# Mutational analysis of a minibinder designed against antitoxin HicB

The target was the bacterial antitoxin HicB, with the sequence: MSKSETLLAKVKNNPYYPIKVFYSEEDKGFIAVISDLPGCSAFGETEEEALREVKIAQELWIKTARKERRKIPRPSSENMYSGKILARTPKSLHKALMEKAKQEGVSLNQLVVYILSSGLEKRTNPIKP

The starting design was a minibinder of 66 residues: MKLTYRQIYKLEKKFRELKDQSPIAKELYEALFFINPENSDSPAGQKILDLAEKFLGPEEFKKILQ

All structures, and all gains or losses in binding, were computed rather than measured.

1. The first step introduced R16K into the starting design, which served as the initial reference. Binder Arg16, in helix 1, formed a salt bridge with target Glu53. The R16K variant was predicted to bind the target about as well, and the reference was kept. Lysine preserved the positive charge but made no lasting contact with the target, which suggested that this salt bridge contributed little.

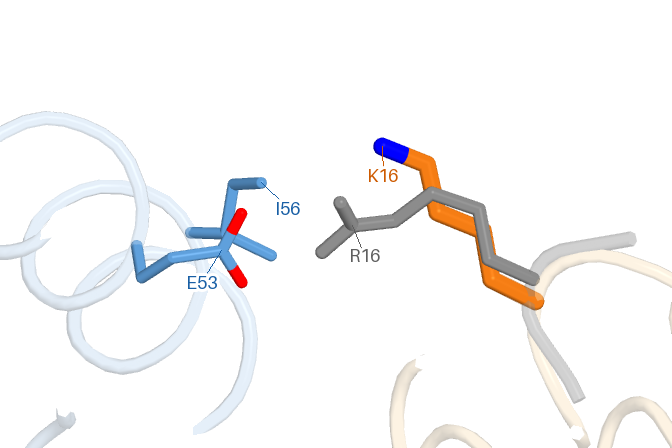
The R16K site with target Glu53 and Ile56, showing the old side chain in gray, the new one in orange and the target residues in blue. Dashes in these pictures mark polar contacts in a single prediction; some don't hold up in repeat predictions, and the text doesn't count them.

2. The mutation N36L altered a binder loop, where Asn36 lightly brushed target Gly39 and Ser41. It compromised the predicted affinity for the target and was discarded. Leu36 rested against Gly39 but no longer reached Ser41. A hydrophobic side chain may have gained too little burial beside such small residues to make up for the loss of a polar amide.

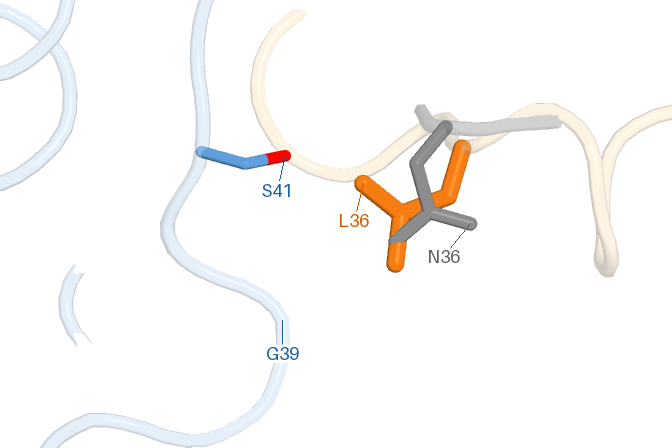
The N36L site with target Gly39 and Ser41.

3. In helix 2 of the binder, F33M replaced a phenylalanine that lay against target Ile56, Ala57 and Leu60. Our model suggested that F33M hindered recognition of the target, so Phe33 was retained. Methionine reached the same helical patch, but binder Tyr9 lost its packing against target Glu45 and Glu49, and binder Glu12 no longer lay near target Glu53. A flat, rigid ring probably covered this hydrophobic surface better than a flexible chain, and may have helped to hold helix 1 in position.

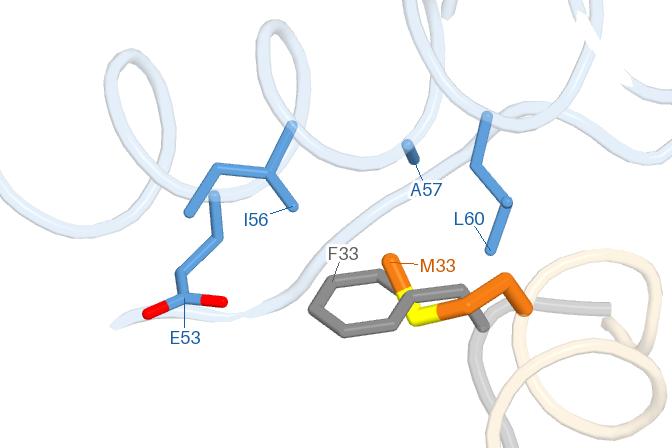
The F33M site with target Glu53, Ile56, Ala57 and Leu60.

4. The next step made Y29I, also in helix 2, where binder Tyr29 had only a glancing contact with target Ile56. The variant was predicted to bind the target far worse and was rejected. Ile29 made no persistent contact, and the binder shifted on the target. Binder Tyr5 gave up target Asp27 and Phe43 for Val33 and Ser41, while binder Thr4 met target Glu26. Tyr29 may have supported the binding geometry indirectly, in a way that the shorter, β-branched isoleucine could not.

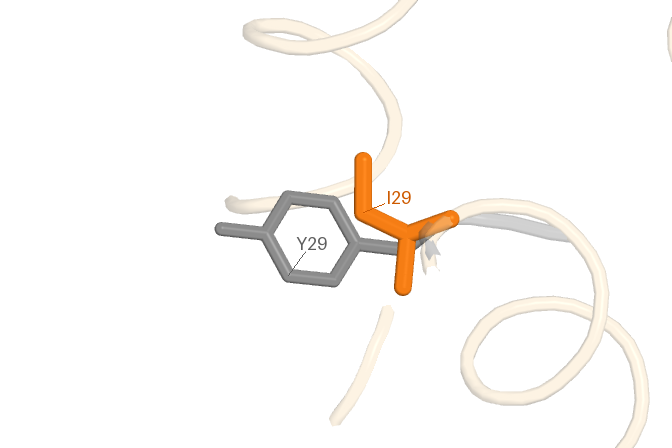
The Y29I site, with the previous binder superimposed on the new pose.

5. Three mutations were combined in Y5W+F33Y+E59D. Binder Tyr5, in helix 1, contacted target Asp27, Ile31 and Phe43 and made a backbone hydrogen bond to Asp27. Binder Phe33 covered target Ile56, Ala57 and Leu60, whereas binder Glu59, in helix 4, had no regular partner on the target. Together the mutations boosted the predicted affinity, and the variant became the reference. Trp5 kept the tyrosine's contacts and extended them to Ser41 and Ala42 on a target strand. Tyr33 preserved the hydrophobic packing and added a hydrogen bond to target Glu53, while Asp59 remained out of contact. Both the broader indole ring and the new hydroxyl were plausible contributors, but their effects could not be separated.

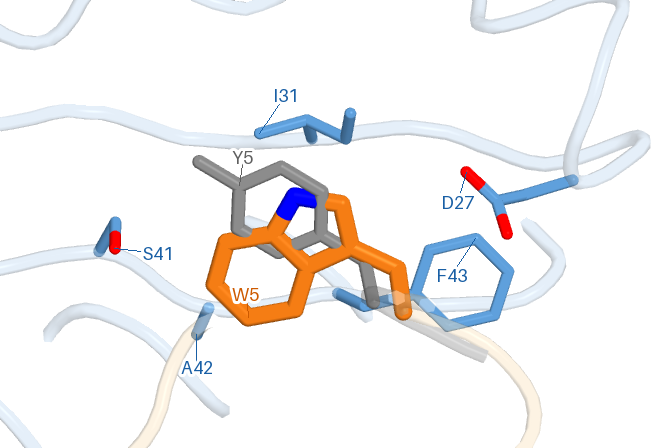
The Y5W site with target Asp27, Ile31, Ser41, Ala42 and Phe43.

6. The mutation K13Q removed a positive charge from helix 1, where binder Lys13 did not consistently touch the target. Our model suggested that K13Q did not appreciably affect recognition, and it was not carried forward. Gln13 only grazed target Glu49, a contact that was apparently too slight to matter.

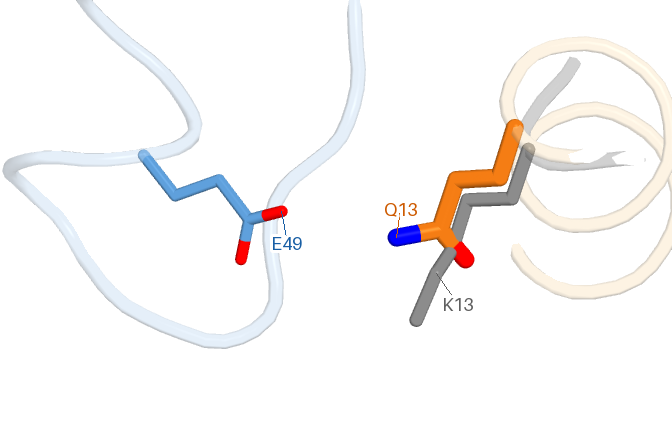
The K13Q site with target Glu49.

7. At the neighboring position, E12Q replaced binder Glu12, whose carboxylate lay close to that of target Glu53. The E12Q variant was predicted to bind the target better and became the new reference. Gln12 made only marginal contact with Glu53, so the gain most likely came from relief of electrostatic repulsion. Glutamine has nearly the size and shape of glutamate, but can sit beside an acidic residue without bringing a like charge.

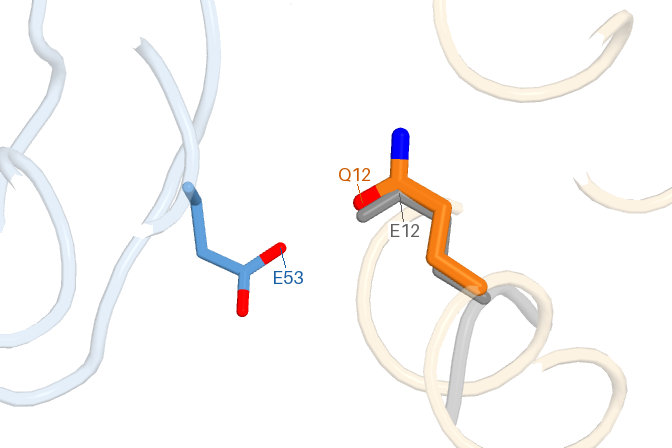
The E12Q site with target Glu53.

8. This step combined Y9F+E27N+G45M. Binder Tyr9, in helix 1, lay against target Phe43, Glu45 and Glu49 and was hydrogen bonded to Glu49. Binder Glu27 and Gly45, in helices 2 and 3, had no stable target contacts. The mutations spared the predicted affinity without improving it, and the reference stood. Phe9 lost the hydrogen bond but contacted target Phe43, Gly44, Glu49 and Glu53, while Asn27 and Met45 stayed off the interface. Unless the mutations offset one another, the hydroxyl at position 9 appeared dispensable.

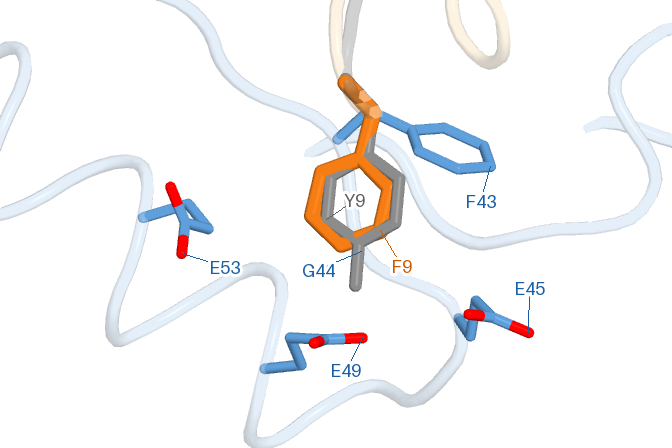
The Y9F site with target Phe43, Gly44, Glu45, Glu49 and Glu53.

9. The combination W5K+Y9F+F34L altered three aromatic residues of the binder. Trp5 covered target Asp27, Ile31 and Ser41 through Phe43, and Tyr9 met target Phe43, Glu45 and Glu49. Phe34, in helix 2, sat against target Leu60, Trp61 and Thr64. Our model suggested that the combination hindered recognition, and it was dropped. Lys5 reached the same residues as tryptophan and added hydrogen bonds to Ser41, Phe9 behaved as in step 8, and Leu34 retained only Thr64. Because Y9F had been tolerated in another combination, the likelier causes were the reduced packing at position 34, the loss of the ring at position 5, or both.

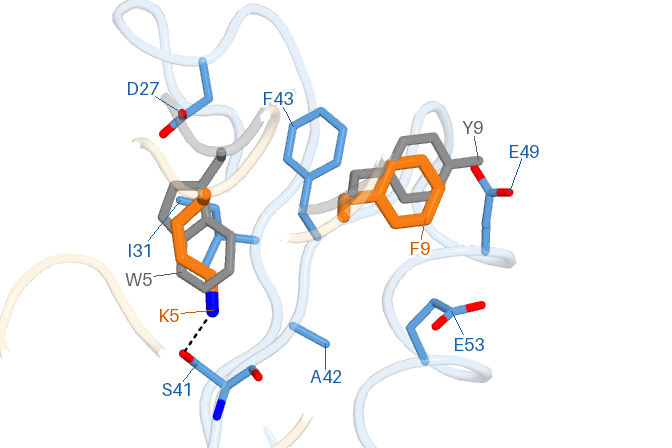
The W5K and Y9F sites with target Asp27, Ile31, Ser41, Ala42, Phe43, Glu49 and Glu53.

10. The mutation Y9H placed a smaller ring where binder Tyr9 contacted target Phe43, Glu45 and Glu49. The variant was predicted to bind about as well as the reference and was not adopted. His9 lay against target Phe43, Glu49 and Glu53, with hydrogen bonds to Glu49 and to the backbone of Phe43. The imidazole seemed to offer a comparable mix of flat surface and polar groups, and its extra hydrogen bond brought no evident benefit.

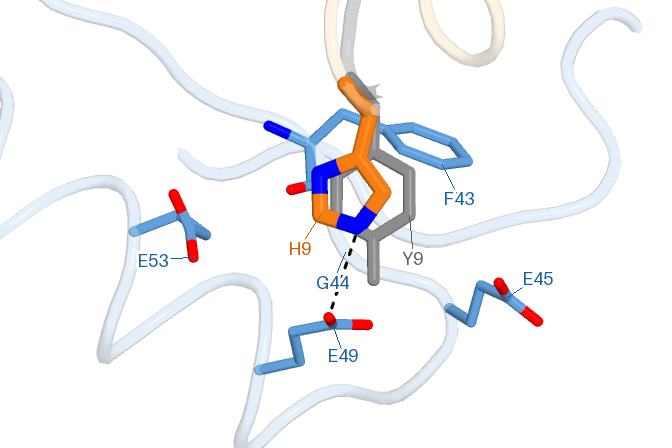
The Y9H site with target Phe43, Gly44, Glu45, Glu49 and Glu53.

11. In helix 2, Y33M replaced the binder tyrosine that covered target Ile56, Ala57 and Leu60 and was hydrogen bonded to Glu53. The mutation compromised the computed affinity, and Tyr33 was kept. Met33 maintained the hydrophobic contacts but lost the hydrogen bond. Since methionine had also fared worse than phenylalanine, which has no hydroxyl, the two results together pointed to a preference for an aromatic ring on this patch.

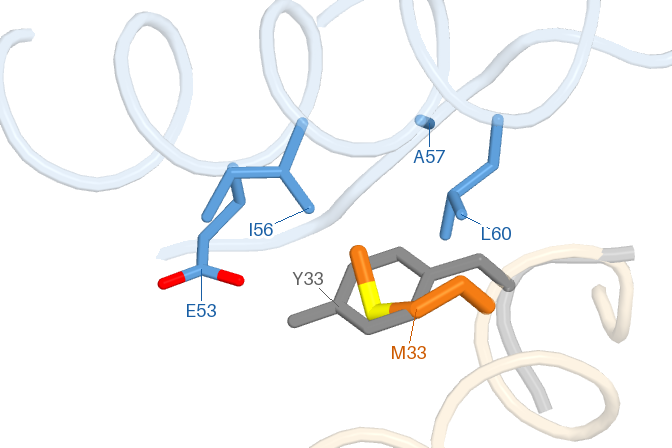
The Y33M site with target Glu53, Ile56, Ala57 and Leu60.

12. The mutation R6Q was made in helix 1. Binder Arg6 formed hydrogen bonds to the backbone of target Asp27 and Lys28, leaned on Phe43 and made a salt bridge with Glu45. Our model suggested that R6Q left recognition essentially unaffected, and the reference was unchanged. Gln6 lost the salt bridge but preserved the other interactions, while the packing of binder Tyr9 moved from target Glu49 to Gly44. A long hydrogen bond donor thus appeared sufficient here, even without a charge.

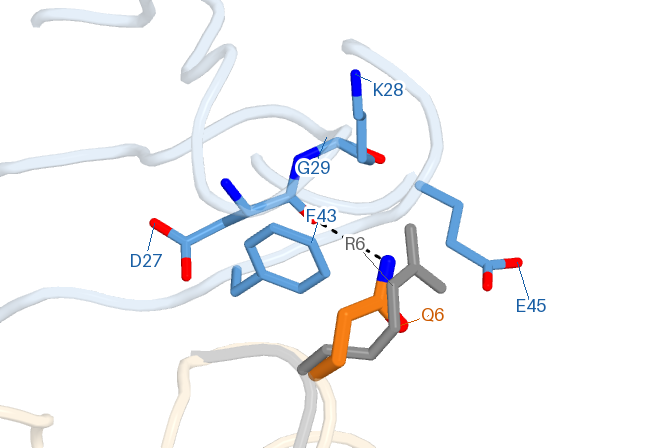
The R6Q site with target Asp27, Lys28, Gly29, Phe43 and Glu45.

13. The next step combined R16L+E30R+F34Y. In the reference, binder Arg16 paired with target Glu53, binder Glu30 lay against target Leu60 and formed a salt bridge with Lys63, and binder Phe34 contacted target Leu60, Trp61 and Thr64. The variant was predicted to bind far worse and was rejected. Leu16 lost touch with the target, although binder Lys13 took over the salt bridge to Glu53. Arg30 still reached Leu60 but brought a positive charge close to Lys63, and Tyr34 only skimmed Trp61 and Thr64. Given that the Arg16 bridge had been expendable in step 1, repulsion at position 30 and poorer packing at position 34 were the more likely causes, though neither was tested alone.

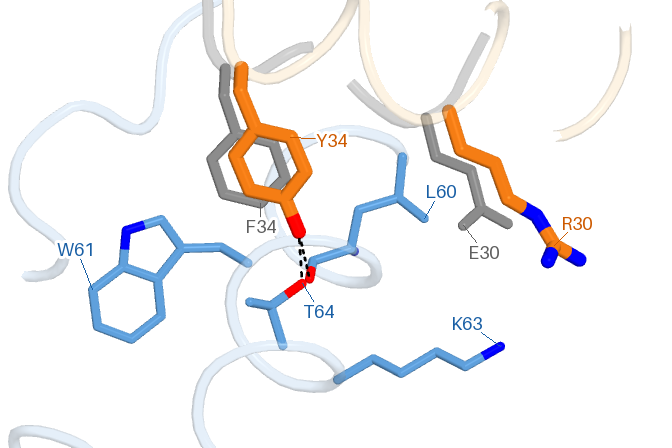
The E30R and F34Y sites with target Leu60, Trp61, Lys63 and Thr64.

14. The combination Y9W+S42T+K47R enlarged the ring of binder Tyr9, which contacted target Phe43, Glu45 and Glu49. It also changed binder Ser42, in a loop, and Lys47, in helix 3, neither of which engaged the target. These mutations spared the predicted affinity but were not retained. Trp9 reproduced the tyrosine's contacts, including the hydrogen bond to Glu49, while Thr42 and Arg47 remained unengaged. The site seemed to accommodate rings of different sizes without rewarding extra bulk.

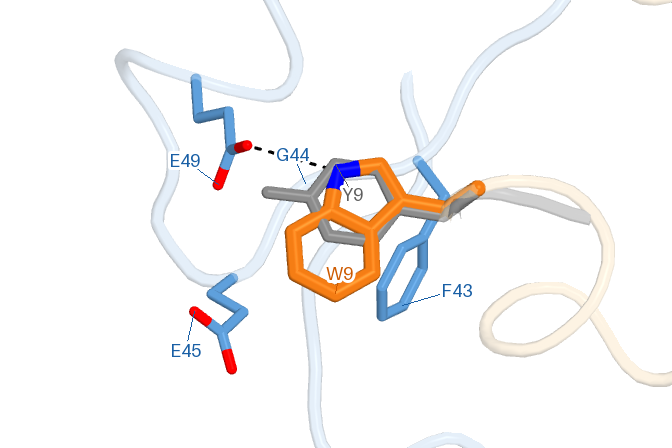
The Y9W site with target Phe43, Gly44, Glu45 and Glu49.

15. The mutations E30K+Y33G+F34V all fell in helix 2 of the binder. Glu30 contacted target Leu60 and Lys63, Tyr33 met target Glu53, Ile56, Ala57 and Leu60, and Phe34 adjoined target Leu60, Trp61 and Thr64. Our model suggested that the combination severely hindered recognition, and it was discarded. The binder could not be placed reliably on the target, so no new contacts could be assigned. Removing both rings and reversing a charge probably dismantled much of this binding face, and glycine may also have destabilized the helix.

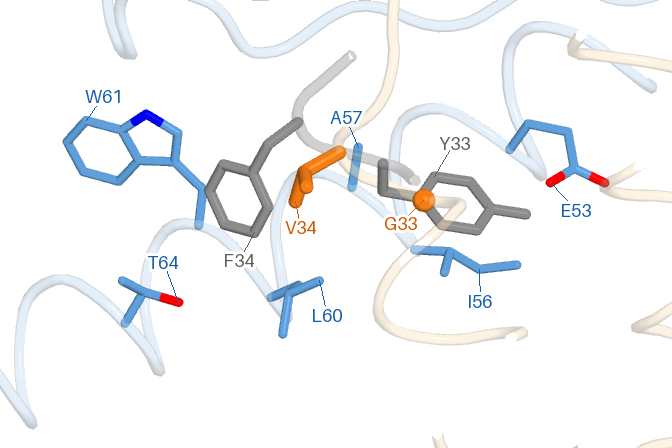
The Y33G and F34V sites with target Glu53, Ile56, Ala57, Leu60, Trp61 and Thr64.

16. The mutation P58A lay in helix 4, where binder Pro58 had no sustained contact with the target. The P58A variant was predicted to bind about as well, and the reference was kept. Ala58 was likewise outside the interface, consistent with the lack of an effect.

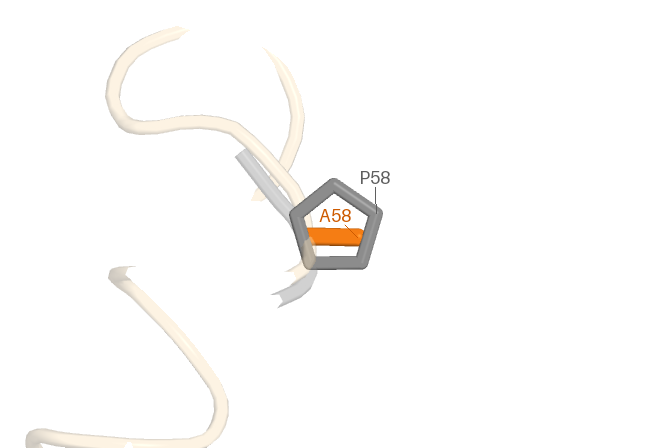
The P58A site in the binder.

The best design overall was the reference established in step 7, which carried Y5W+E12Q+F33Y+E59D. It was predicted to bind far better than the starting design, and its interface was modelled with confidence. Its sequence was: MKLTWRQIYKLQKKFRELKDQSPIAKELYEALYFINPENSDSPAGQKILDLAEKFLGPDEFKKILQ

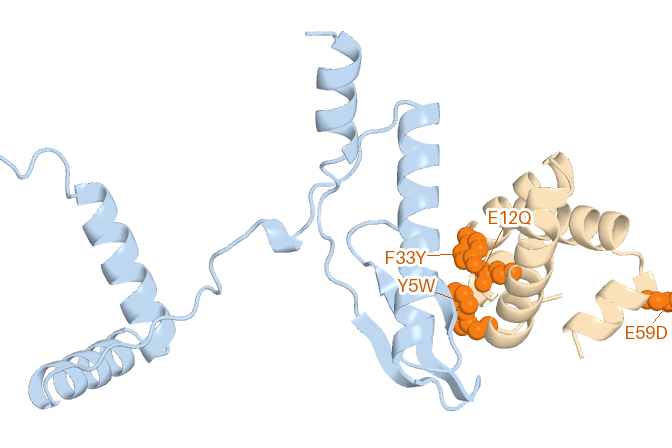
The final complex, with the target in pale blue, the binder in pale orange and the side chains that differ from the starting design as orange spheres.

Taken together, the predictions favored a binder that presented aromatic side chains to two surfaces of HicB. On the surface around target Ile31 and Phe43, binder positions 5, 6 and 9 carried the interface. Tryptophan at position 5 covered more of the target strand than tyrosine, although its benefit was seen only alongside other mutations. Position 6 accepted arginine or glutamine as a hydrogen bond donor to the target backbone, and position 9 appeared to tolerate any of the aromatic rings.

Along the target helix from Glu53 to Thr64, the predictions favored an aromatic residue at binder position 33, where tyrosine could also bond to Glu53. On the evidence of combined mutations only, they also favored phenylalanine at position 34 and glutamate at position 30, opposite target Lys63. At binder position 12, neutral glutamine was preferred to an acid, whereas the salt bridges from binder Arg6 and Arg16 could each be lost at little predicted cost.

The features to avoid were like charges facing target Glu53 or, probably, Lys63, methionine in place of the ring at binder position 33, and wholesale removal of the rings at positions 33 and 34. Binder Tyr29 and Asn36 were also best retained, since the one replacement tried at each lowered predicted binding even though the original residues scarcely reached the target.